Q: How can a small helical protein fit a surface where greasy side chains lie among charged groups and the polar backbone of loops? That is the problem at this site on a nucleotidyltransferase from Cytophagales.

The target sequence is MTPKLKEVQAFFELLNKHVVEYMIIGGVAVNVHGYTRATGDLDIWYNPTEENYQKLLATIREFGFDTSEIENASKDPLKAFIRIPLESFYIELLAIIDGKLNYYEVYNRAYEFEINDKLTVKVIGYDDLIQNKIMARRVKDLDDIAQLERRRANNK

The starting minibinder is MKLEEISEEEIDKLVDELAEPDTPPGLYYILSLIIDSERKEKGLEPVDFRELKKRIEKVVKRKRKELQ

A model of the two together, with the target as the first chain:
């Protein structure tokens, strides 16, 4: 496995090691659910509780990044702006997403996606992904919704 | 050489460089992210994931056979 992929796999392993509450959203989630499009970054929604935020910061530190700028910018988990620069793209860590979605309800519906026999990650569920895209109302999100619905109908 | 042929050759080169025998299918979605980002740095259009997935699967399968 290439170093770039090993790095991303290691980040997921650390998220799970620290028992961080998170789920993959955005363009990667779109691709997991069967619509194919280019995506620029790895988007992750995390539960913005103080306890979970500290687990996330510990994860980022063990991954090898200094968290002091993140902590200095805001002590409020809901206002944290977190982007982890990888060589080819960013890991974007979001406290808040569009769609009036409740984190715990969405997490309970989230899809358990197997990376390999020892690593499973959480991905936002199909219906919640659609709701997130509708409420965002961006042009690319509307196209994502149309393609997802077309694929869902064809696969039944 | 046409632009289309250059783009197709660049896709095949990236997939061959980045896809390994031990690449689990669950990471193909992340591998496509890496490939699209490297293409963007070269001013190239992103690749449809369905097409890219097929290329990744072919290369992984070929490389796994080479290890037997």
């Amino acid at each position: 496995m290439t170093p770039k992929l090993k790095e991303v796999q290691a980040f997921f392993e650390l998220l799970n090691k620290h028992v961080v509450e998170y789920m993959i959203i955005g363009g990667v989630a779109v691709n997991v659910h069967g619509y194919t499009r280019a995506t620029g970054d790895l988007d992750i929604w995390y539960n913005p509780t103080e306890e979970n935020y500290q687990k996330l910061l510990a994860t980022i530190r063990e991954f090898g990044f200094d968290t002091s700028e993140i902590e200095n910018a805001s002590k409020d988990p809901l206002k944290a702006f977190i982007r982890i620069p990888l060589e080819s793209f960013y890991i974007e860590l979001l406290a808040i997403i569009d769609g009036k979605l409740n984190y715990y309800e969405v997490y309970n519906r989230a899809y358990e996606f197997e990376i390999n026999d020892k690593l499973t990650v959480k991905v936002i569920g199909y219906d919640d992904l659609i709701q997130n895209k509708i409420m965002a109302r961006r042009v690319k999100d509307l196209d994502d919704i149309a393609q997802l619905e077309r694929r869902r109908a064809n696969n039944k | 050489m046409k632009l289309e042929e250059i783009s197709e050759e660049e896709i095949d080169k990236l997939v061959d460089e980045l896809a390994e025998p031990d690449t689990p299918p669950g990471l193909y979605y992340i591998l496509s992210l890496i490939i699209d980002s490297e293409r963007k740095e070269k001013g190239l259009e992103p690749v449809d994931f369905r097409e890219l997935k097929k290329r990744i699967e072919k290369v992984v399968k070929r490389k796994r056979k080479e290890l037997q």

A: It has to cover nonpolar surface without stranding polar groups. All structures and outcomes here come from computation, with no experiment behind them. Each trial is compared with the parent sequence, meaning the best design so far.

Q: The first trial combines G26L and L27P in the binder's second helix. What happens?

A: The predicted effect is strongly negative, and no reliable pose emerges. Gly26 sat at the edge of target Phe113, Glu114 and Ile115, while Leu27 lay against Met1, Leu5, Gln9 and Ile115. Proline may disturb the helix and leucine may crowd the target, but their effects cannot be separated.

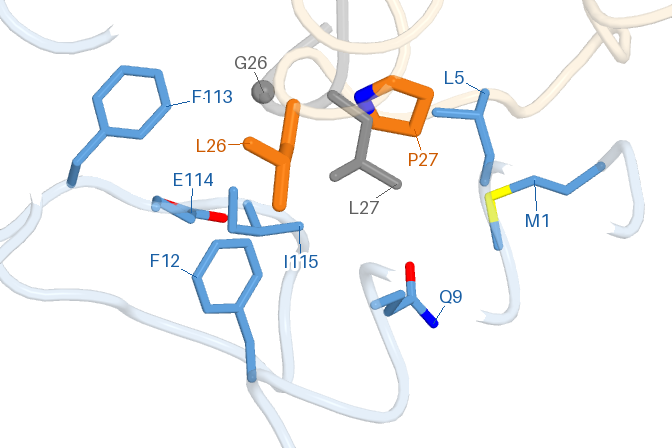
G26L and L27P overlaid on the parent's pose near target Leu5, Phe113 and Ile115, with old side chains gray, new ones orange and target residues blue. In every panel, a dashed line is a polar contact in that particular model; the description keeps to bonds found in a majority of the models.

Q: What about D36Y?

A: It has a large negative predicted effect. Asp36 only grazed target Ala38 and Thr39, yet tyrosine leaves the binder without a credible placement. Perhaps the ring is too bulky beside this loop.

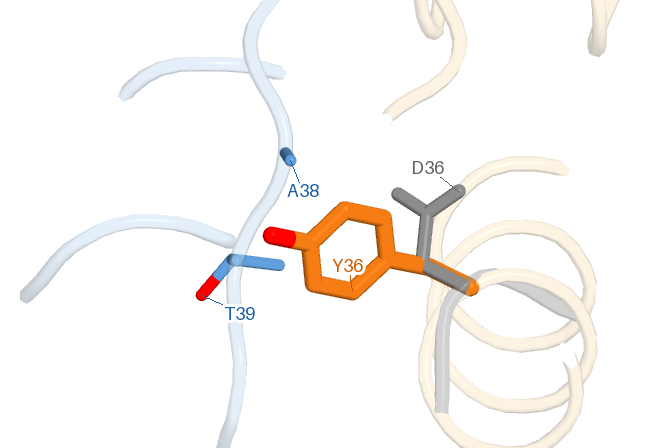
D36Y overlaid on the parent's pose beside target Ala38 and Thr39.

Q: And L27E with Y29V?

A: The predicted effect is positive, and the pair enters the parent sequence. Glu27 trades some nonpolar contact for hydrogen bonds to target Gln9 and Asn116, plus a backbone-to-backbone bond with Ile115. Val29 keeps tyrosine's contacts with target Val32 and Phe113 but releases Asn31. Elsewhere, binder Ile30 reaches Ile115, while Glu20 and Asp22 let go of Met1. The new hydrogen bonds may help, though neither edit is isolated.

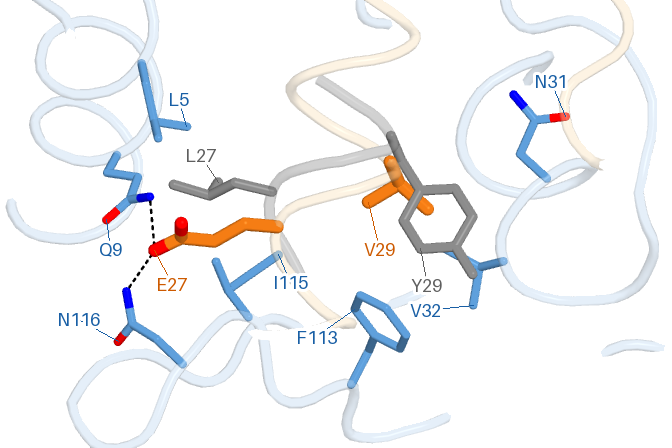
L27E and Y29V with target Gln9, Val32, Phe113, Ile115 and Asn116.

Q: How does L18H fare, in the first helix?

A: The predicted effect is neutral, so Leu18 stays. Leucine rested against target Thr2 and histidine hardly reaches it, suggesting that this contact matters little.

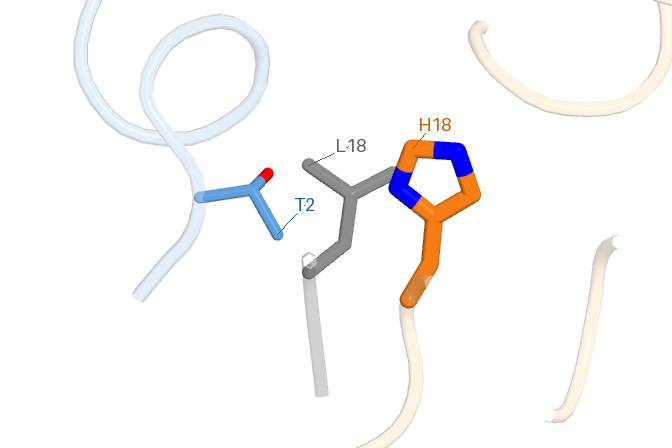
L18H beside target Thr2.

Q: What does E27R do?

A: Its predicted effect is sharply negative, with no dependable pose. Glutamate could accept hydrogen bonds from the amides of target Gln9 and Asn116. Arginine is a longer, positively charged donor, and may fit this space poorly.

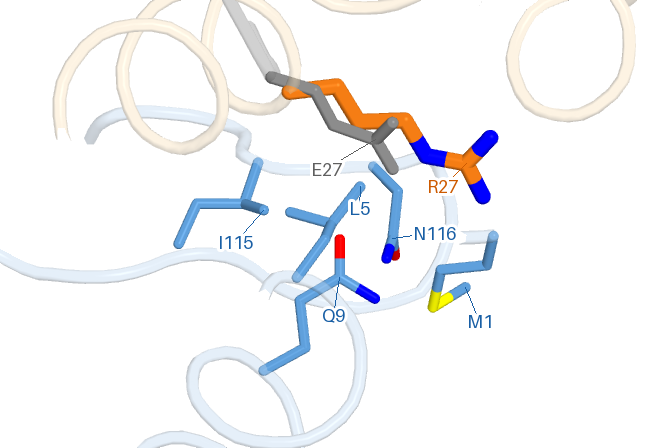
E27R near target Gln9, Ile115 and Asn116.

Q: Suppose V29I, D48N and F49H come together?

A: Their predicted effect is negative. Ile29 swaps target Val32 for Asn31, and Asn48 remains marginal. Phe49, in the third helix, lay against target Asn31 and Tyr35; histidine instead meets Thr36, Arg37 and Ala38, hydrogen bonding to Arg37's backbone. That bond may not repay the lost packing.

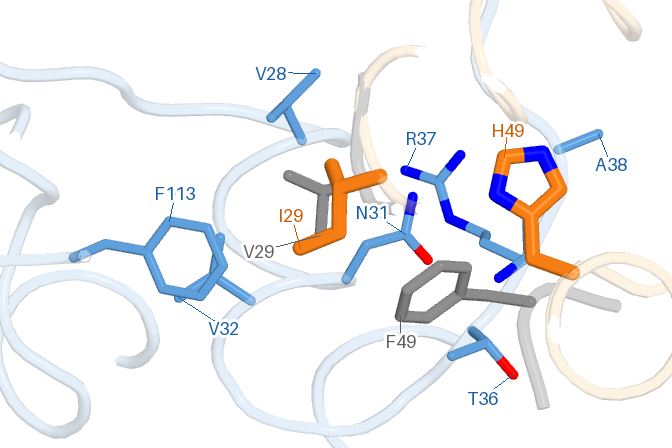
V29I and F49H with target Asn31, Val32, Thr36 and Arg37.

Q: How about E27R, I34T and D36N?

A: The predicted effect is heavily negative, and the pose becomes uncertain. In the parent sequence, Ile34 touches target Lys4 and Leu5, and Asp36 hydrogen bonds to Ala38's backbone. E27R was damaging alone, so this says little about its companions.

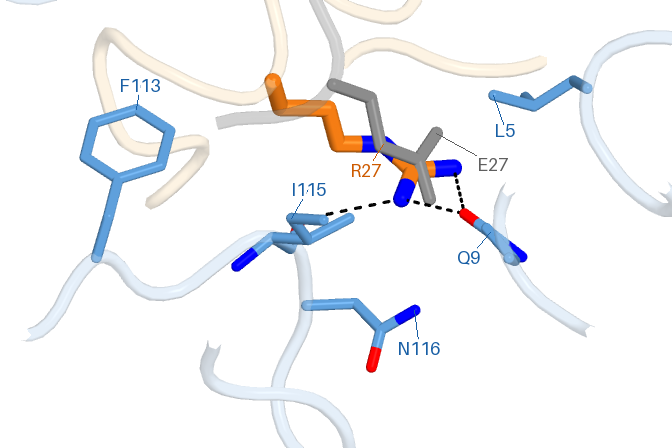
E27R among target Leu5, Gln9, Ile115 and Asn116.

Q: And E27R with S37L and E38L?

A: Again the predicted effect is strongly negative, without a trustworthy pose. Ser37 lay against target Ser88, and Glu38 formed a salt bridge with Lys4, which leucine cannot make. Still, Arg27 could account for the result by itself.

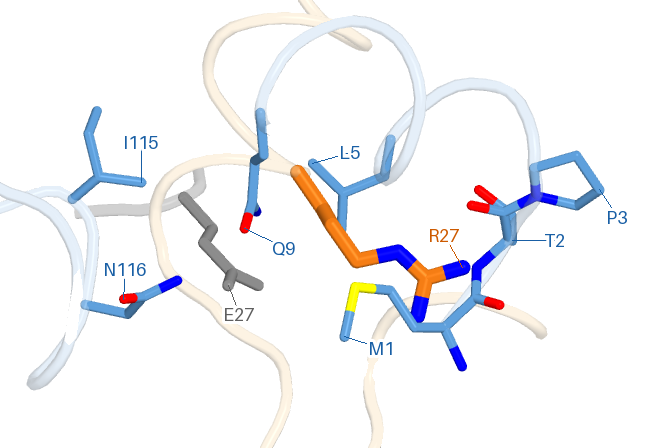
E27R overlaid on the parent's pose near target Leu5, Gln9 and Asn116.

Q: What comes of E27M, L33A and D48P?

A: Together they have a positive predicted effect and are carried forward. Met27 gives up glutamate's hydrogen bonds and lies along target Leu5, Val8, Gln9 and Ile115, a mostly greasy patch that plausibly suits its flexible chain. Ala33 keeps target Phe89 and exchanges Val28 for Thr39, while Pro48 settles against Thr36. Binder Glu20 engages Met1 and Thr2, though Ile30 loses Ile115. No single edit can claim the gain.

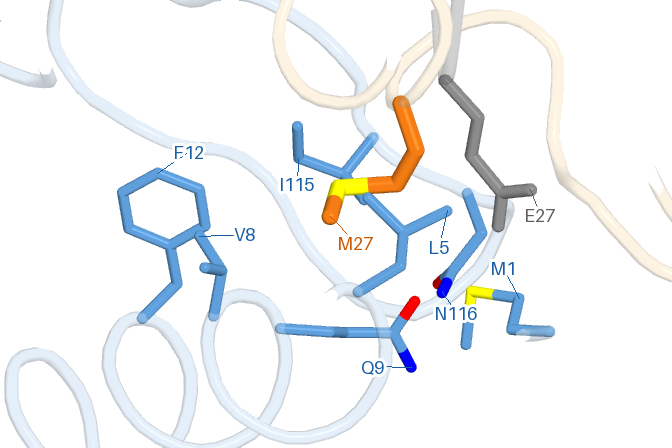
E27M with target Leu5, Val8, Gln9 and Ile115.

Q: Where do M27L, E41G and F49D lead?

A: To a large negative predicted effect and no convincing pose. Glu41 touched target Ser88, while Phe49 rested on Asn31 and made backbone hydrogen bonds with Thr36 and Arg37. Leu27 was compatible with the starting pose, so suspicion falls more on glycine loosening the helix or aspartate replacing an aromatic ring.

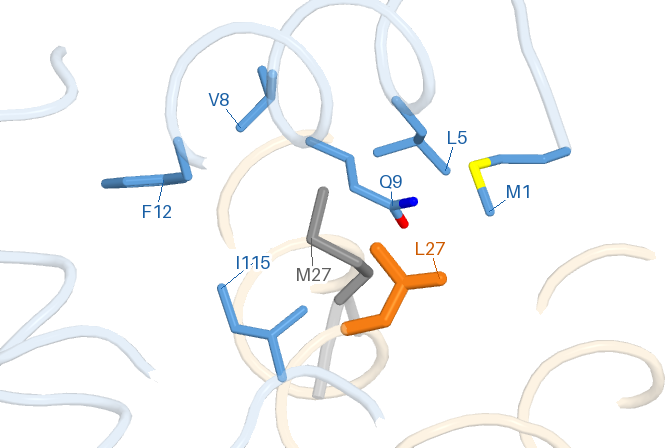
M27L near target Leu5, Val8, Gln9 and Ile115.

Q: What of I34T, D36E and E41D?

A: The predicted effect is steeply negative. Ile34 covered target Lys4, Leu5 and Phe89; the smaller, polar threonine retains only Lys4. Glu36 still touches Ala38, but the shortened Asp41 scarcely reaches Ser88. Binder Ile30 also loses Phe12, and Pro46 loses Ala38. Weaker nonpolar packing is a likely contributor.

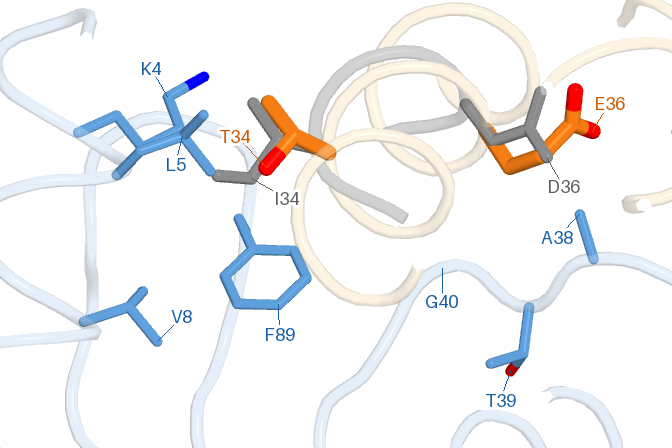
I34T and D36E with target Lys4, Leu5, Ala38 and Phe89.

Q: And I30G, L31M and P46R?

A: For this set the predicted effect is severely negative, leaving the pose unresolved. Ile30 nestled among target Leu5, Val8, Phe12 and Val28, Leu31 touched Leu5, and Pro46 met Ala38. Glycine would leave that hydrophobic pocket empty, a plausible but unisolated cause.

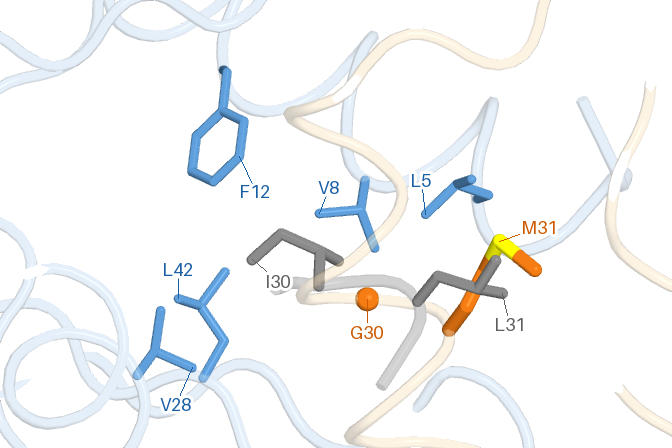
I30G and L31M overlaid on the parent's pose near target Leu5, Val8, Phe12 and Val28.

Q: How do L31F and R50A turn out?

A: The predicted effect is negative. Phe31 touches target Leu5 just as leucine did, and binder Thr23 picks up Met1. Arg50 leaned on target Thr36 and hydrogen bonded to it through its own backbone, whereas alanine holds no lasting contact. The long side chain may have steadied that arrangement.

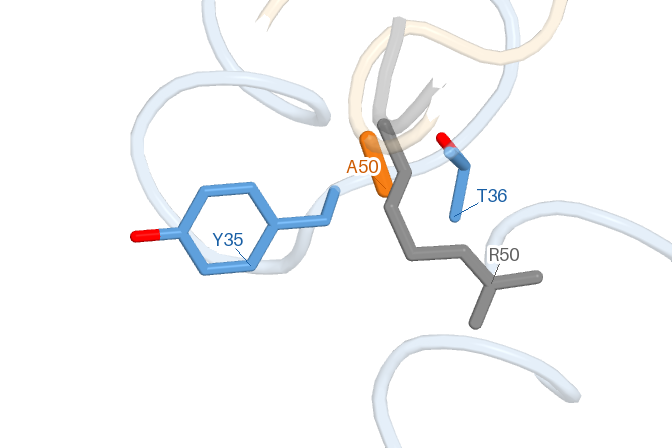
R50A beside target Tyr35 and Thr36.

Q: What follows from D22Y and G26I?

A: A strongly negative predicted effect. Asp22 hydrogen bonded to the backbone of target Met1, but tyrosine finds no stable partner, and binder Glu20 loses Met1 and Thr2 too. Ile26 gains contact with target Val32 and Phe113, and Pro24 with Ile115. The added packing may come at the cost of the loop's hold on the target's N-terminus.

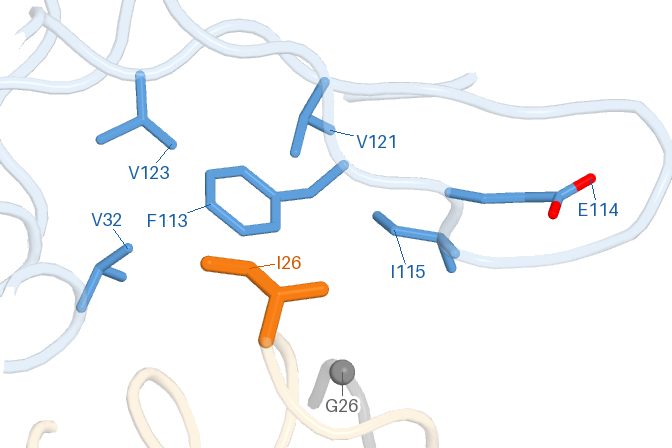
G26I near target Val32, Phe113 and Ile115.

Q: And P48S with R64K?

A: The predicted effect is about neutral, so the parent sequence stands. Position 48 shifts from target Thr36 to Arg37, and binder Glu20 slips off Thr2. Neither residue at 64 keeps contact with the target. Both positions seem tolerant of these edits.

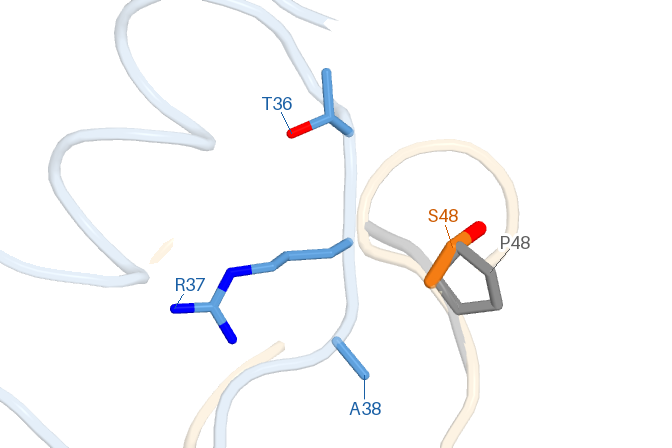
P48S beside target Thr36, Arg37 and Ala38.

Q: What does D36N do alone?

A: Here the predicted effect is positive, and the edit is kept. Asp36 simply touched target Ala38; Asn36 rests on Thr39 and hydrogen bonds to its backbone. A neutral amide can donate as well as accept, which may suit this loop. Binder Glu20 also gains a bond to Thr2's backbone, Ala33 reaches Gly40, and Ser37 moves from Gly40 to Ser88.

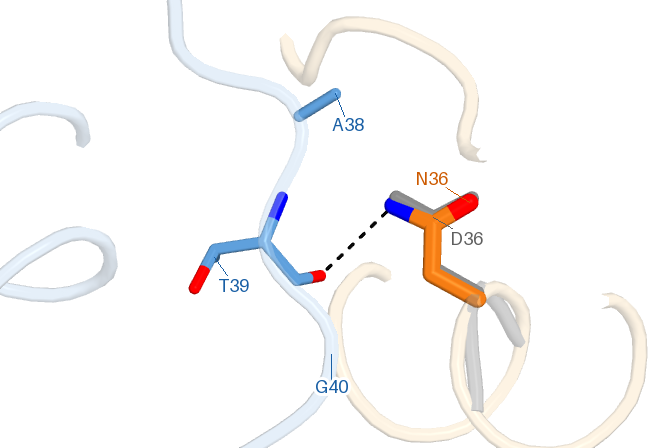
D36N with target Ala38, Thr39 and Gly40.

Q: Which design is best overall?

A: That one, carrying L27M, Y29V, L33A, D36N and D48P. It is predicted to be far better than the start, with a confidently modelled interface.

Its sequence is MKLEEISEEEIDKLVDELAEPDTPPGMYVILSAIINSERKEKGLEPVPFRELKKRIEKVVKRKRKELQ

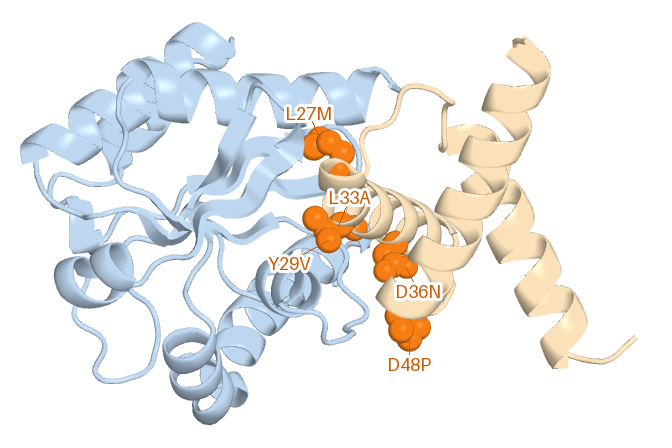
The final complex, with the target pale blue, the binder pale orange and side chains that differ from the start as orange spheres.

Q: So what does this target want from a binder?

A: The predictions favor a nonpolar face on the second helix: Met27, Ile30, Leu31 and Ile34 around target Leu5, flanked by compact Val29 and Ala33. Around it they favor polar partners, with Asn36 at target Thr39's backbone, Ser37 at Ser88, Glu38 at Lys4, and Glu20 and Asp22 at the N-terminus. Phe49 and Arg50 hold the region around target Asn31, Thr36 and Arg37.

The clearest things to avoid are arginine at binder position 27 and tyrosine at 36. Less certainly, since these edits came in groups, the predictions disfavor bulk at 26, proline at 27, smaller or polar residues at 30, 34 and 49, and giving up Asp22 or Arg50.